Target sequence: MFVLGITGGIGTGKSTVASILRAAGIPVIDADAIAHELTLSRGETTEKIAQALGGDLLDADGALDRERVASLAFTNKRFLDTLSAIIHEDVIRAMDEKLEQGKRNKTKVMALDVPLPVKRGFLDV

Starting binder sequence: QNKYLSASLIFRVAGETWELPIDYDNPNVTQEAFDAFVSRLAEKIKEKAEEDTEEALREIIREAIAMTREFKEEQ

Modelled complex:
Amino acid sequence: MFVLGITGGIGTGKSTVASILRAAGIPVIDADAIAHELTLSRGETTEKIAQALGGDLLDADGALDRERVASLAFTNKRFLDTLSAIIHEDVIRAMDEKLEQGKRNKTKVMALDVPLPVKRGFLDV
Amino acid sequence: QNKYLSASLIFRVAGETWELPIDYDNPNVTQEAFDAFVSRLAEKIKEKAEEDTEEALREIIREAIAMTREFKEEQ
């Protein structure tokens, strides 16, 4: 299975490229969408966040309180670094699972939509 | 820097990493021309990927580089 990456900064046309690849029938794995999904409800990722940084970062449904997290991350580098590391690790694991599913489904081409500067780890598969 | 056309495709074959900038610094490039170029590139990648061999994957990279160069020259 061939795997290609799409990278670029904010305002770089990356989402346009991803949309065109999808329209051509190339599945695109969106790292930001995975990060969002992992924090929308109680699960392994949100439990790790609560254990490392405090359970008051979750709402009643176990989802990440985005406004509170954004406020703390703006002023606290250690908080931001710890939060990002937890999410990043689980995003990488989820992306690997999607790639393996693609291989099992005999998919010939998949794309990874990754933020800068994430070149290492993702594309080793 | 051209904020409309600044992205890269990244290819990895047998542990080698290739980055192909598809950024374009020409003010005459329209969104329609860029979209058509990326569509042609995507179709070529799909066609060659059906062979599913390391040689075919390396050819995708070579063709993607050539198509990107031609697109930049046509504009």

The target was dephospho-CoA kinase from a Clostridiaceae bacterium, or possibly one domain of it. The site comprised its N-terminal strand, a glycine-rich loop, the helix carrying Val17 and Ile20, and residues near its C-terminus. The 75-residue binder paired its first strand with the target's and laid two helices alongside. All structures and outcomes here were computed, with no measured affinities behind them.

Each round mutated the template, meaning the best design so far, and was judged against it. All mutations were in the binder.

## Round 1: Ser6, Ile10, Arg12

Ser6→Thr, Ile10→Thr and Arg12→Lys were predicted to make binding far weaker. No reliable pose emerged. Ile10 had rested against the target's Gly5, Thr7, Lys119 and Leu123, while Arg12 had formed a salt bridge with its Asp124 and Ser6 had met its Thr12. A smaller, polar threonine may have suited the Ile10 site poorly, though the mutations were not tested separately.

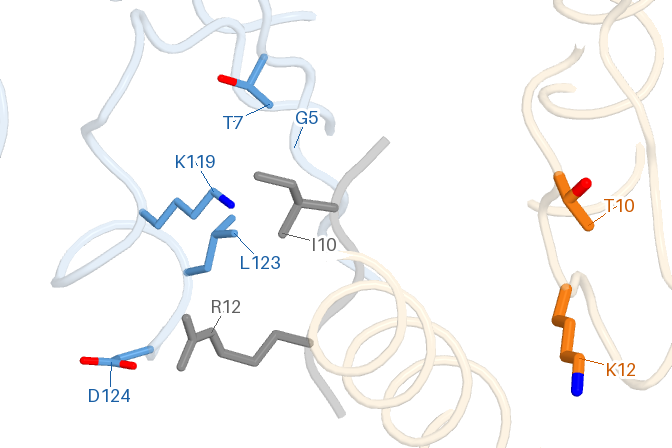
Ile10→Thr and Arg12→Lys on the template's pose near target Gly5, Thr7, Lys119, Leu123 and Asp124, with old side chains gray, new ones orange and target residues blue. These views use one predicted model apiece and draw its polar contacts as dashes; the description keeps to bonds found in a majority of the models.

## Round 2: Ala7, Phe34, Glu43

With Ala7→Phe, Phe34→Glu and Glu43→Asp, the modelled interface deteriorated. Phe7 reached the target's Val17 but gave up alanine's backbone hydrogen bond to its Thr12. Glu34 lost the old ring's contact with Val17, and position 43 remained marginal. The binder's Lys46 also stopped leaning on target Ala24 and Ile26, suggesting a disturbance that spread along the helix.

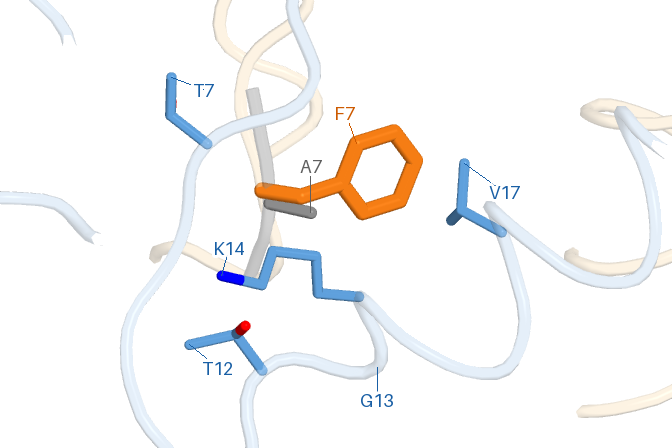
Ala7→Phe beside target Thr7, Thr12, Gly13, Lys14 and Val17.

## Round 3: Phe34, Lys46

Phe34→Trp with Lys46→Phe was expected to reduce affinity sharply. The complex could not be placed with confidence. Phe34 had touched the target's Val17; Lys46 had lain along its Ala24 and Ile26 and hydrogen-bonded to the Ala24 backbone. Lysine offers a flexible hydrocarbon stem with a polar tip, and a rigid phenyl ring probably could not do both jobs.

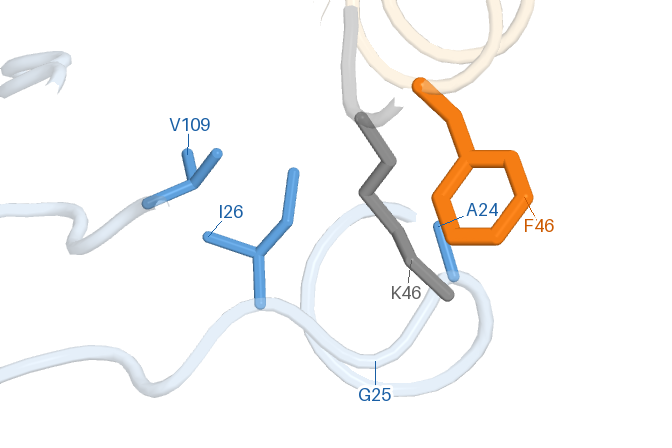
Lys46→Phe near target Ala24, Gly25, Ile26 and Val109.

## Round 4: Ala7, Arg12, Phe34

The variant carrying Ala7→Asp, Arg12→Ile and Phe34→Ser was far inferior by the score. It too lacked a trustworthy pose. It put a charge near the target's glycine-rich loop, removed the cation that had paired with target Asp124, and took away the ring beside target Val17. Their separate costs could not be told apart.

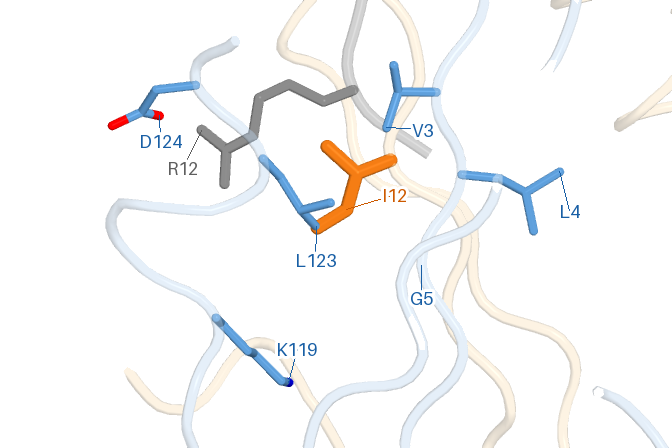
Arg12→Ile on the template's pose near target Leu4, Gly5, Lys119, Leu123 and Asp124.

## Round 5: Ser8, Glu19, Ala49

After Ser8→Asp, Glu19→Val and Ala49→Val, the binder was predicted to bind more weakly. Asp8 kept its backbone pairing with the target's Thr7 and added a hydrogen bond to it. Val19 exchanged a salt bridge to target Lys119 for contact with Val118, and Val49 newly reached target Phe2. These gains apparently did not offset the losses, which included binder Ile45's contact with target Leu4 and binder Asp52's hydrogen bond to target Met1.

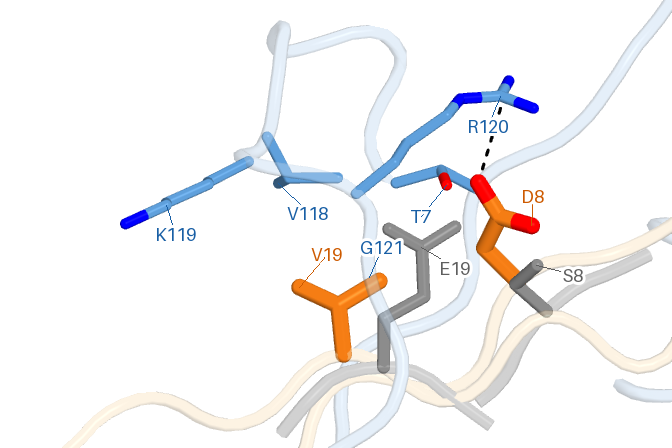
Ser8→Asp and Glu19→Val with target Thr7, Val118, Lys119 and Arg120.

## Round 6: Ser8, Leu57, Ala64

Ser8→Thr, Leu57→Tyr and Ala64→Ser were expected to enhance affinity, and this variant became the template. Thr8 preserved the strand pairing and, with its extra methyl group, nestled against the target's Thr7. Leu57 had touched only target Phe2, whereas Tyr57 lay against both Met1 and Phe2 and hydrogen-bonded to their backbone. A ring bearing a hydroxyl plausibly suited a chain end where nonpolar side chains adjoin free backbone groups. Position 64 had no lasting target contact before or after.

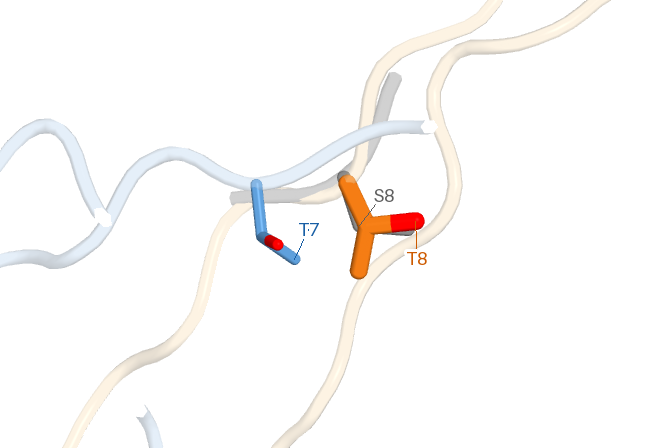
Ser8→Thr against target Thr7.

## Round 7: Lys3, Glu50

Lys3→Arg and Glu50→Asp made the modelled interface deteriorate severely. Position 3 lost a faint contact with the target's Thr12, and position 50 still only grazed its Lys108. Yet the binder shifted, and its Asp52 lost a salt bridge to Lys108. Aspartate favors helices less than glutamate does, which may have mattered, but the local contacts did not explain so large a change.

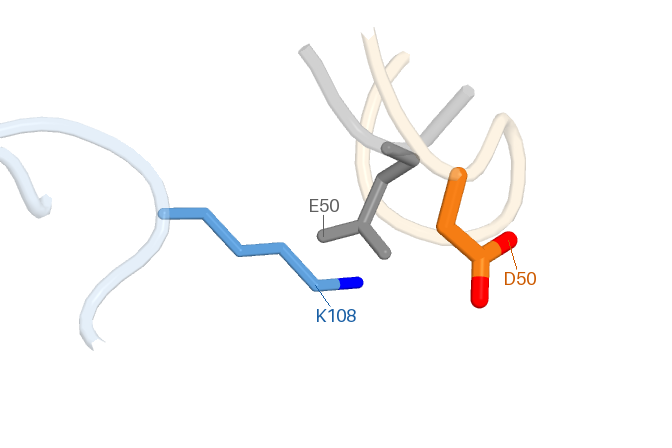
Glu50→Asp near target Lys108.

## Round 8: Asp35, Glu50, Glu63

Asp35→Glu, Glu50→Gln and Glu63→Asp left predicted affinity essentially unchanged, so the template stayed. The longer Glu35 reached the target's Thr16 as well as Ile20, Gln50 settled against its Lys108, and position 63 stayed clear of the target. Extra contact from flexible polar side chains evidently brought no net benefit here.

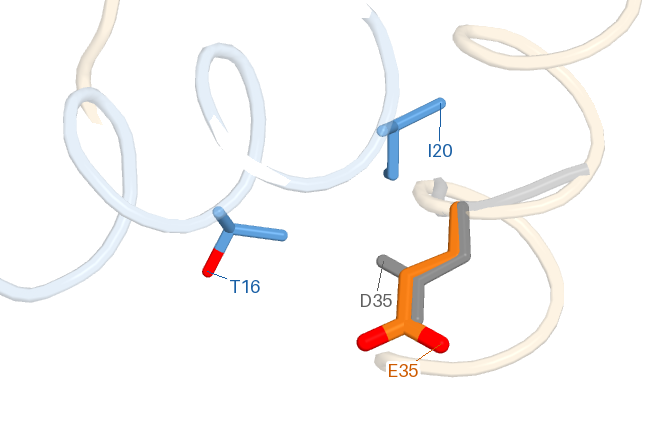
Asp35→Glu beside target Thr16 and Ile20.

## Round 9: Tyr4, Leu5, Phe37

With Tyr4→Asn, Leu5→Phe and Phe37→Leu, the design was level with the template by the score and was not kept. Asn4 formed backbone hydrogen bonds with the target's Thr12 and Gly13, which tyrosine had only brushed. Position 5 remained peripheral and position 37 away from the interface. The new bonds may simply have replaced bonds to water at an exposed edge.

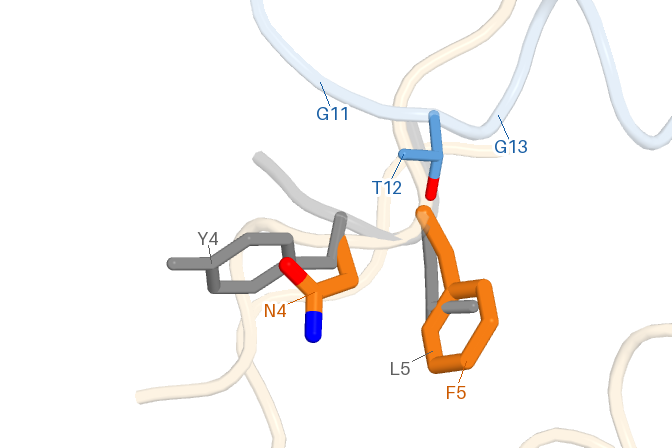
Tyr4→Asn and Leu5→Phe by target Gly11, Thr12 and Gly13.

## Round 10: Phe11, Glu50, Tyr57

Phe11→Tyr, Glu50→Asp and Tyr57→Asn were expected to reduce affinity. Tyr11 retained the target's Phe2 but lost its Leu4, perhaps because a hydroxyl fitted that nonpolar patch badly. The shorter Asn57 kept only Phe2, giving up Met1 and the backbone hydrogen bonds. As in the earlier Asp50 variant, the binder's Asp52 lost its salt bridge to target Lys108.

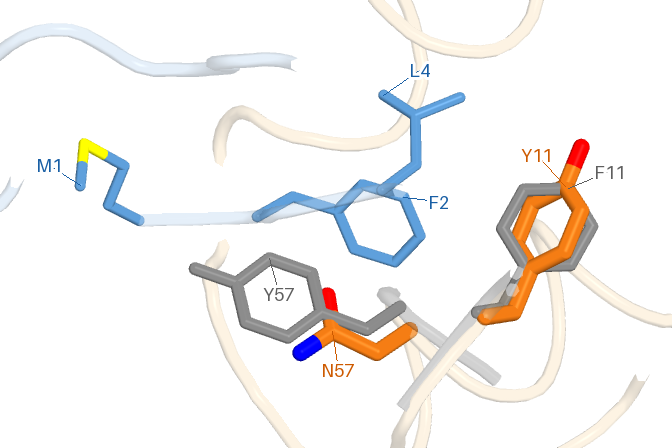
Tyr57→Asn and Phe11→Tyr with target Met1, Phe2 and Leu4.

## Round 11: Glu19, Asp52

Glu19→Asp and Asp52→Ala made little difference to predicted binding and were not carried forward. Ala52 lost both the hydrogen bond to the target's Met1 and the salt bridge to its Lys108. Asp19 paired with target Arg120, whereas Glu19 had no lasting partner in this template. Either the new pair compensated or the Asp52 contacts contributed little.

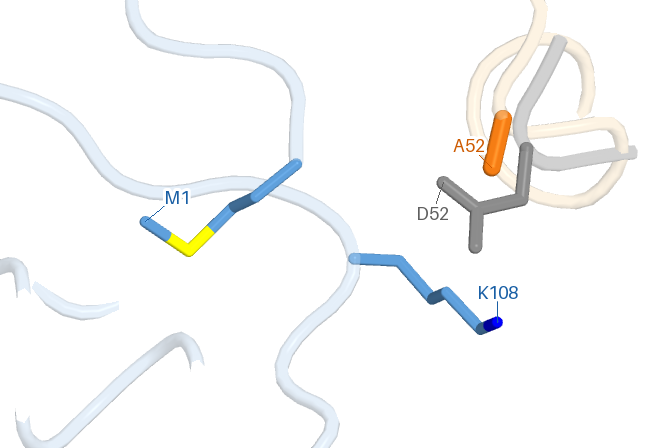
Asp52→Ala near target Met1 and Lys108.

## Round 12: Tyr4, Ala7, Glu19

The modelled interface held steady under Tyr4→Ile, Ala7→Ser and Glu19→Leu, and the template was retained. Ile4 merely skimmed the target's Thr12, and Leu19 found no partner. Ser7, like alanine, made only slight contact with target Thr7 and Val17. Exchanging one loosely engaged residue for another seemed to cost little.

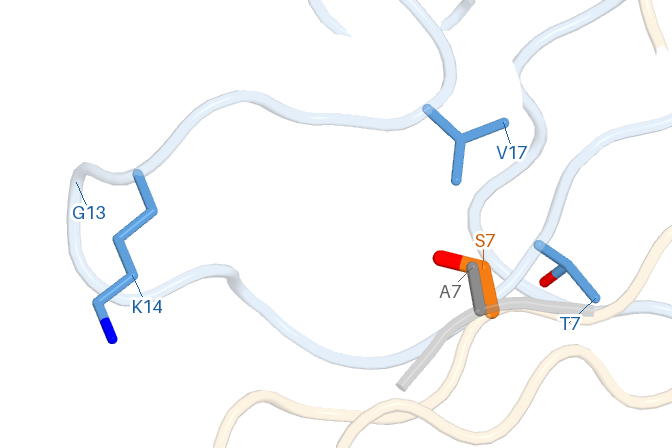
Ala7→Ser near target Thr7, Gly13, Lys14 and Val17.

## Round 13: Lys3, Ser6, Tyr57

Lys3→His, Ser6→His and Tyr57→Leu gave a design that was inferior by the score. His3 had no stable target contact, and His6 only brushed the glycine-rich loop. Leu57 again touched target Phe2 alone, without tyrosine's hydrogen bonds, and the binder's Phe11 lost target Leu4. Both replacements of Tyr57 had now accompanied a decline, supporting its value without isolating it.

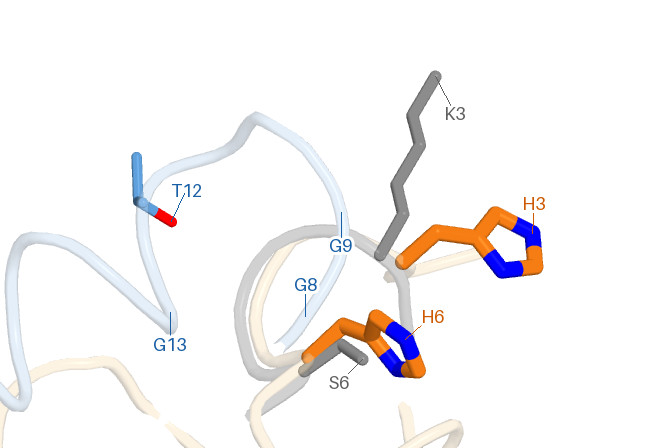
Ser6→His and Lys3→His by target Gly8, Gly9, Thr12 and Gly13.

## Round 14: Ser6, Ala42

With Ser6→Asn and Ala42→Met, the binder was predicted to bind far more weakly. No dependable pose was found. Ser6 had made only light contact with the target's Gly13 and Lys14. Ala42 had faced its Leu21, Ala24 and Ile26, where the two helices approached each other, so methionine may have been too long for the gap.

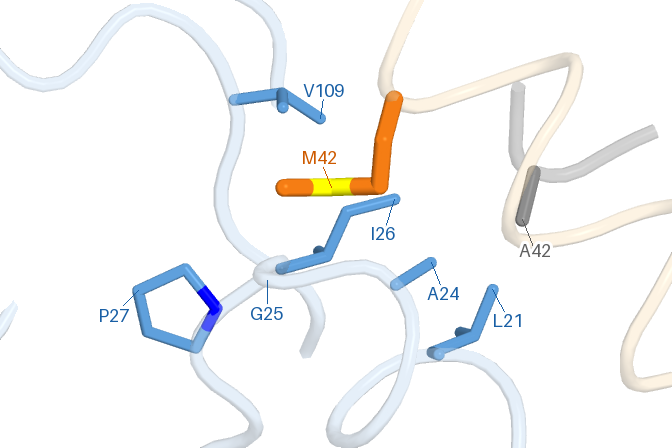
Ala42→Met on the template's pose, facing target Leu21, Ala24, Ile26 and Val109.

## Round 15: Ala7, Phe34

With Ala7→Pro and Phe34→Trp, the modelled interface improved, and the variant became the template. Pro7 fitted against the target's Thr12, Gly13, Lys14 and Val17, a region alanine had only grazed. Its compact ring may have filled this hollow while stiffening the binder's backbone.

Trp34 gave up phenylalanine's contacts with target Thr16 and Val17, but the binder's Tyr24 gained target Gly13 and Val17, and its Leu9 gained target Ile6. Tryptophan may have helped indirectly. Its presence here also pointed toward Lys46→Phe as the likelier liability in round 3.

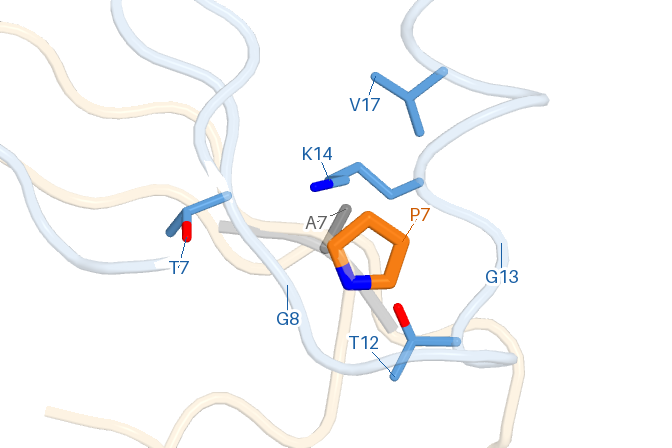
Ala7→Pro among target Thr12, Gly13, Lys14 and Val17.

## Round 16: Ser6, Arg12

Ser6→Arg and Arg12→Glu were expected to leave affinity about the same, and neither was adopted. Arg6 stayed at the fringe of the target's glycine-rich loop. Glu12 lost the salt bridge to target Asp124 but still lay against Leu123. Tolerance of this charge reversal suggested that the salt bridge was dispensable, at least in this template.

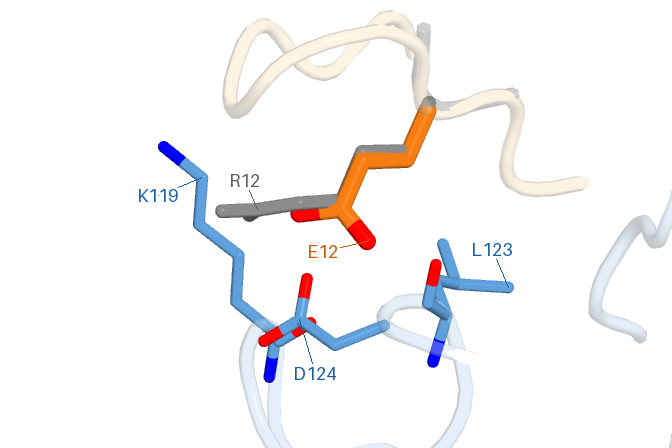
Arg12→Glu near target Lys119, Leu123 and Asp124.

## Round 17: Pro7, Val13

Pro7→Tyr and Val13→Trp were expected to reduce affinity greatly. Of proline's partners, Tyr7 kept only the target's Val17, much as Phe7 had touched only that residue. Trp13 lost valine's contact with target Val125 and just grazed Phe2. Between them, the binder's Ile10 lost target Thr7 and Leu123, suggesting that the bulky rings had disturbed the strand's seating.

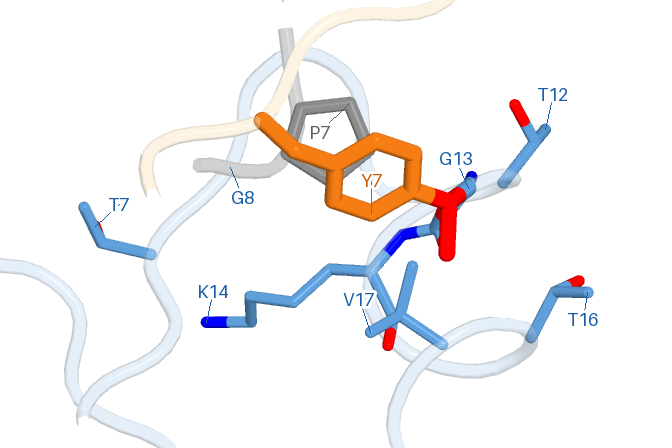
Pro7→Tyr with target Thr12, Gly13, Lys14 and Val17.

## The resulting design

The best design was that of round 15: QNKYLSPTLIFRVAGETWELPIDYDNPNVTQEAWDAFVSRLAEKIKEKAEEDTEEAYREIIRESIAMTREFKEEQ

It carried Ala7→Pro, Ser8→Thr, Phe34→Trp, Leu57→Tyr and Ala64→Ser. It was predicted to bind far more tightly than the starting binder, with a confidently modelled interface.

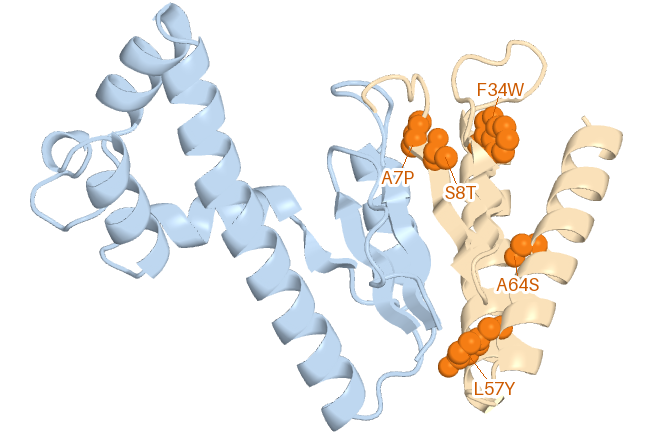
The final complex, with the target pale blue, the binder pale orange and side chains that differ from the start as orange spheres.

## What the target asked of a binder

The predictions favored a binder strand paired, through Thr8 and Ile10, with the target's Thr7 and Gly5. Along it they favored compact proline at position 7 against the glycine-rich loop, and nonpolar side chains at 10, 11 and 13 to meet the target's Leu123, Phe2, Leu4 and Val125.

On the binder's helices, they favored tyrosine at 57, combining ring contact with a hydrogen bond to the target's N-terminal backbone, and nonpolar Ile45 and Ile60 around target Phe2. A small residue at 42 and a long hydrogen-bond donor at 46 appeared to suit the surface around target Ala24. The binder's Ile22, Tyr24 and Val38 covered target Val17 and Ile20.

The predictions disfavored variants with aromatic rings at binder positions 7, 13 or 46, added bulk at 42, polar groups at 10 or 11, or aspartate at 50, although each was tested only alongside other mutations. Positions 4 and 19 tolerated several side chains, and individual salt bridges seemed to matter less than a close fit along the paired strand and around target Phe2.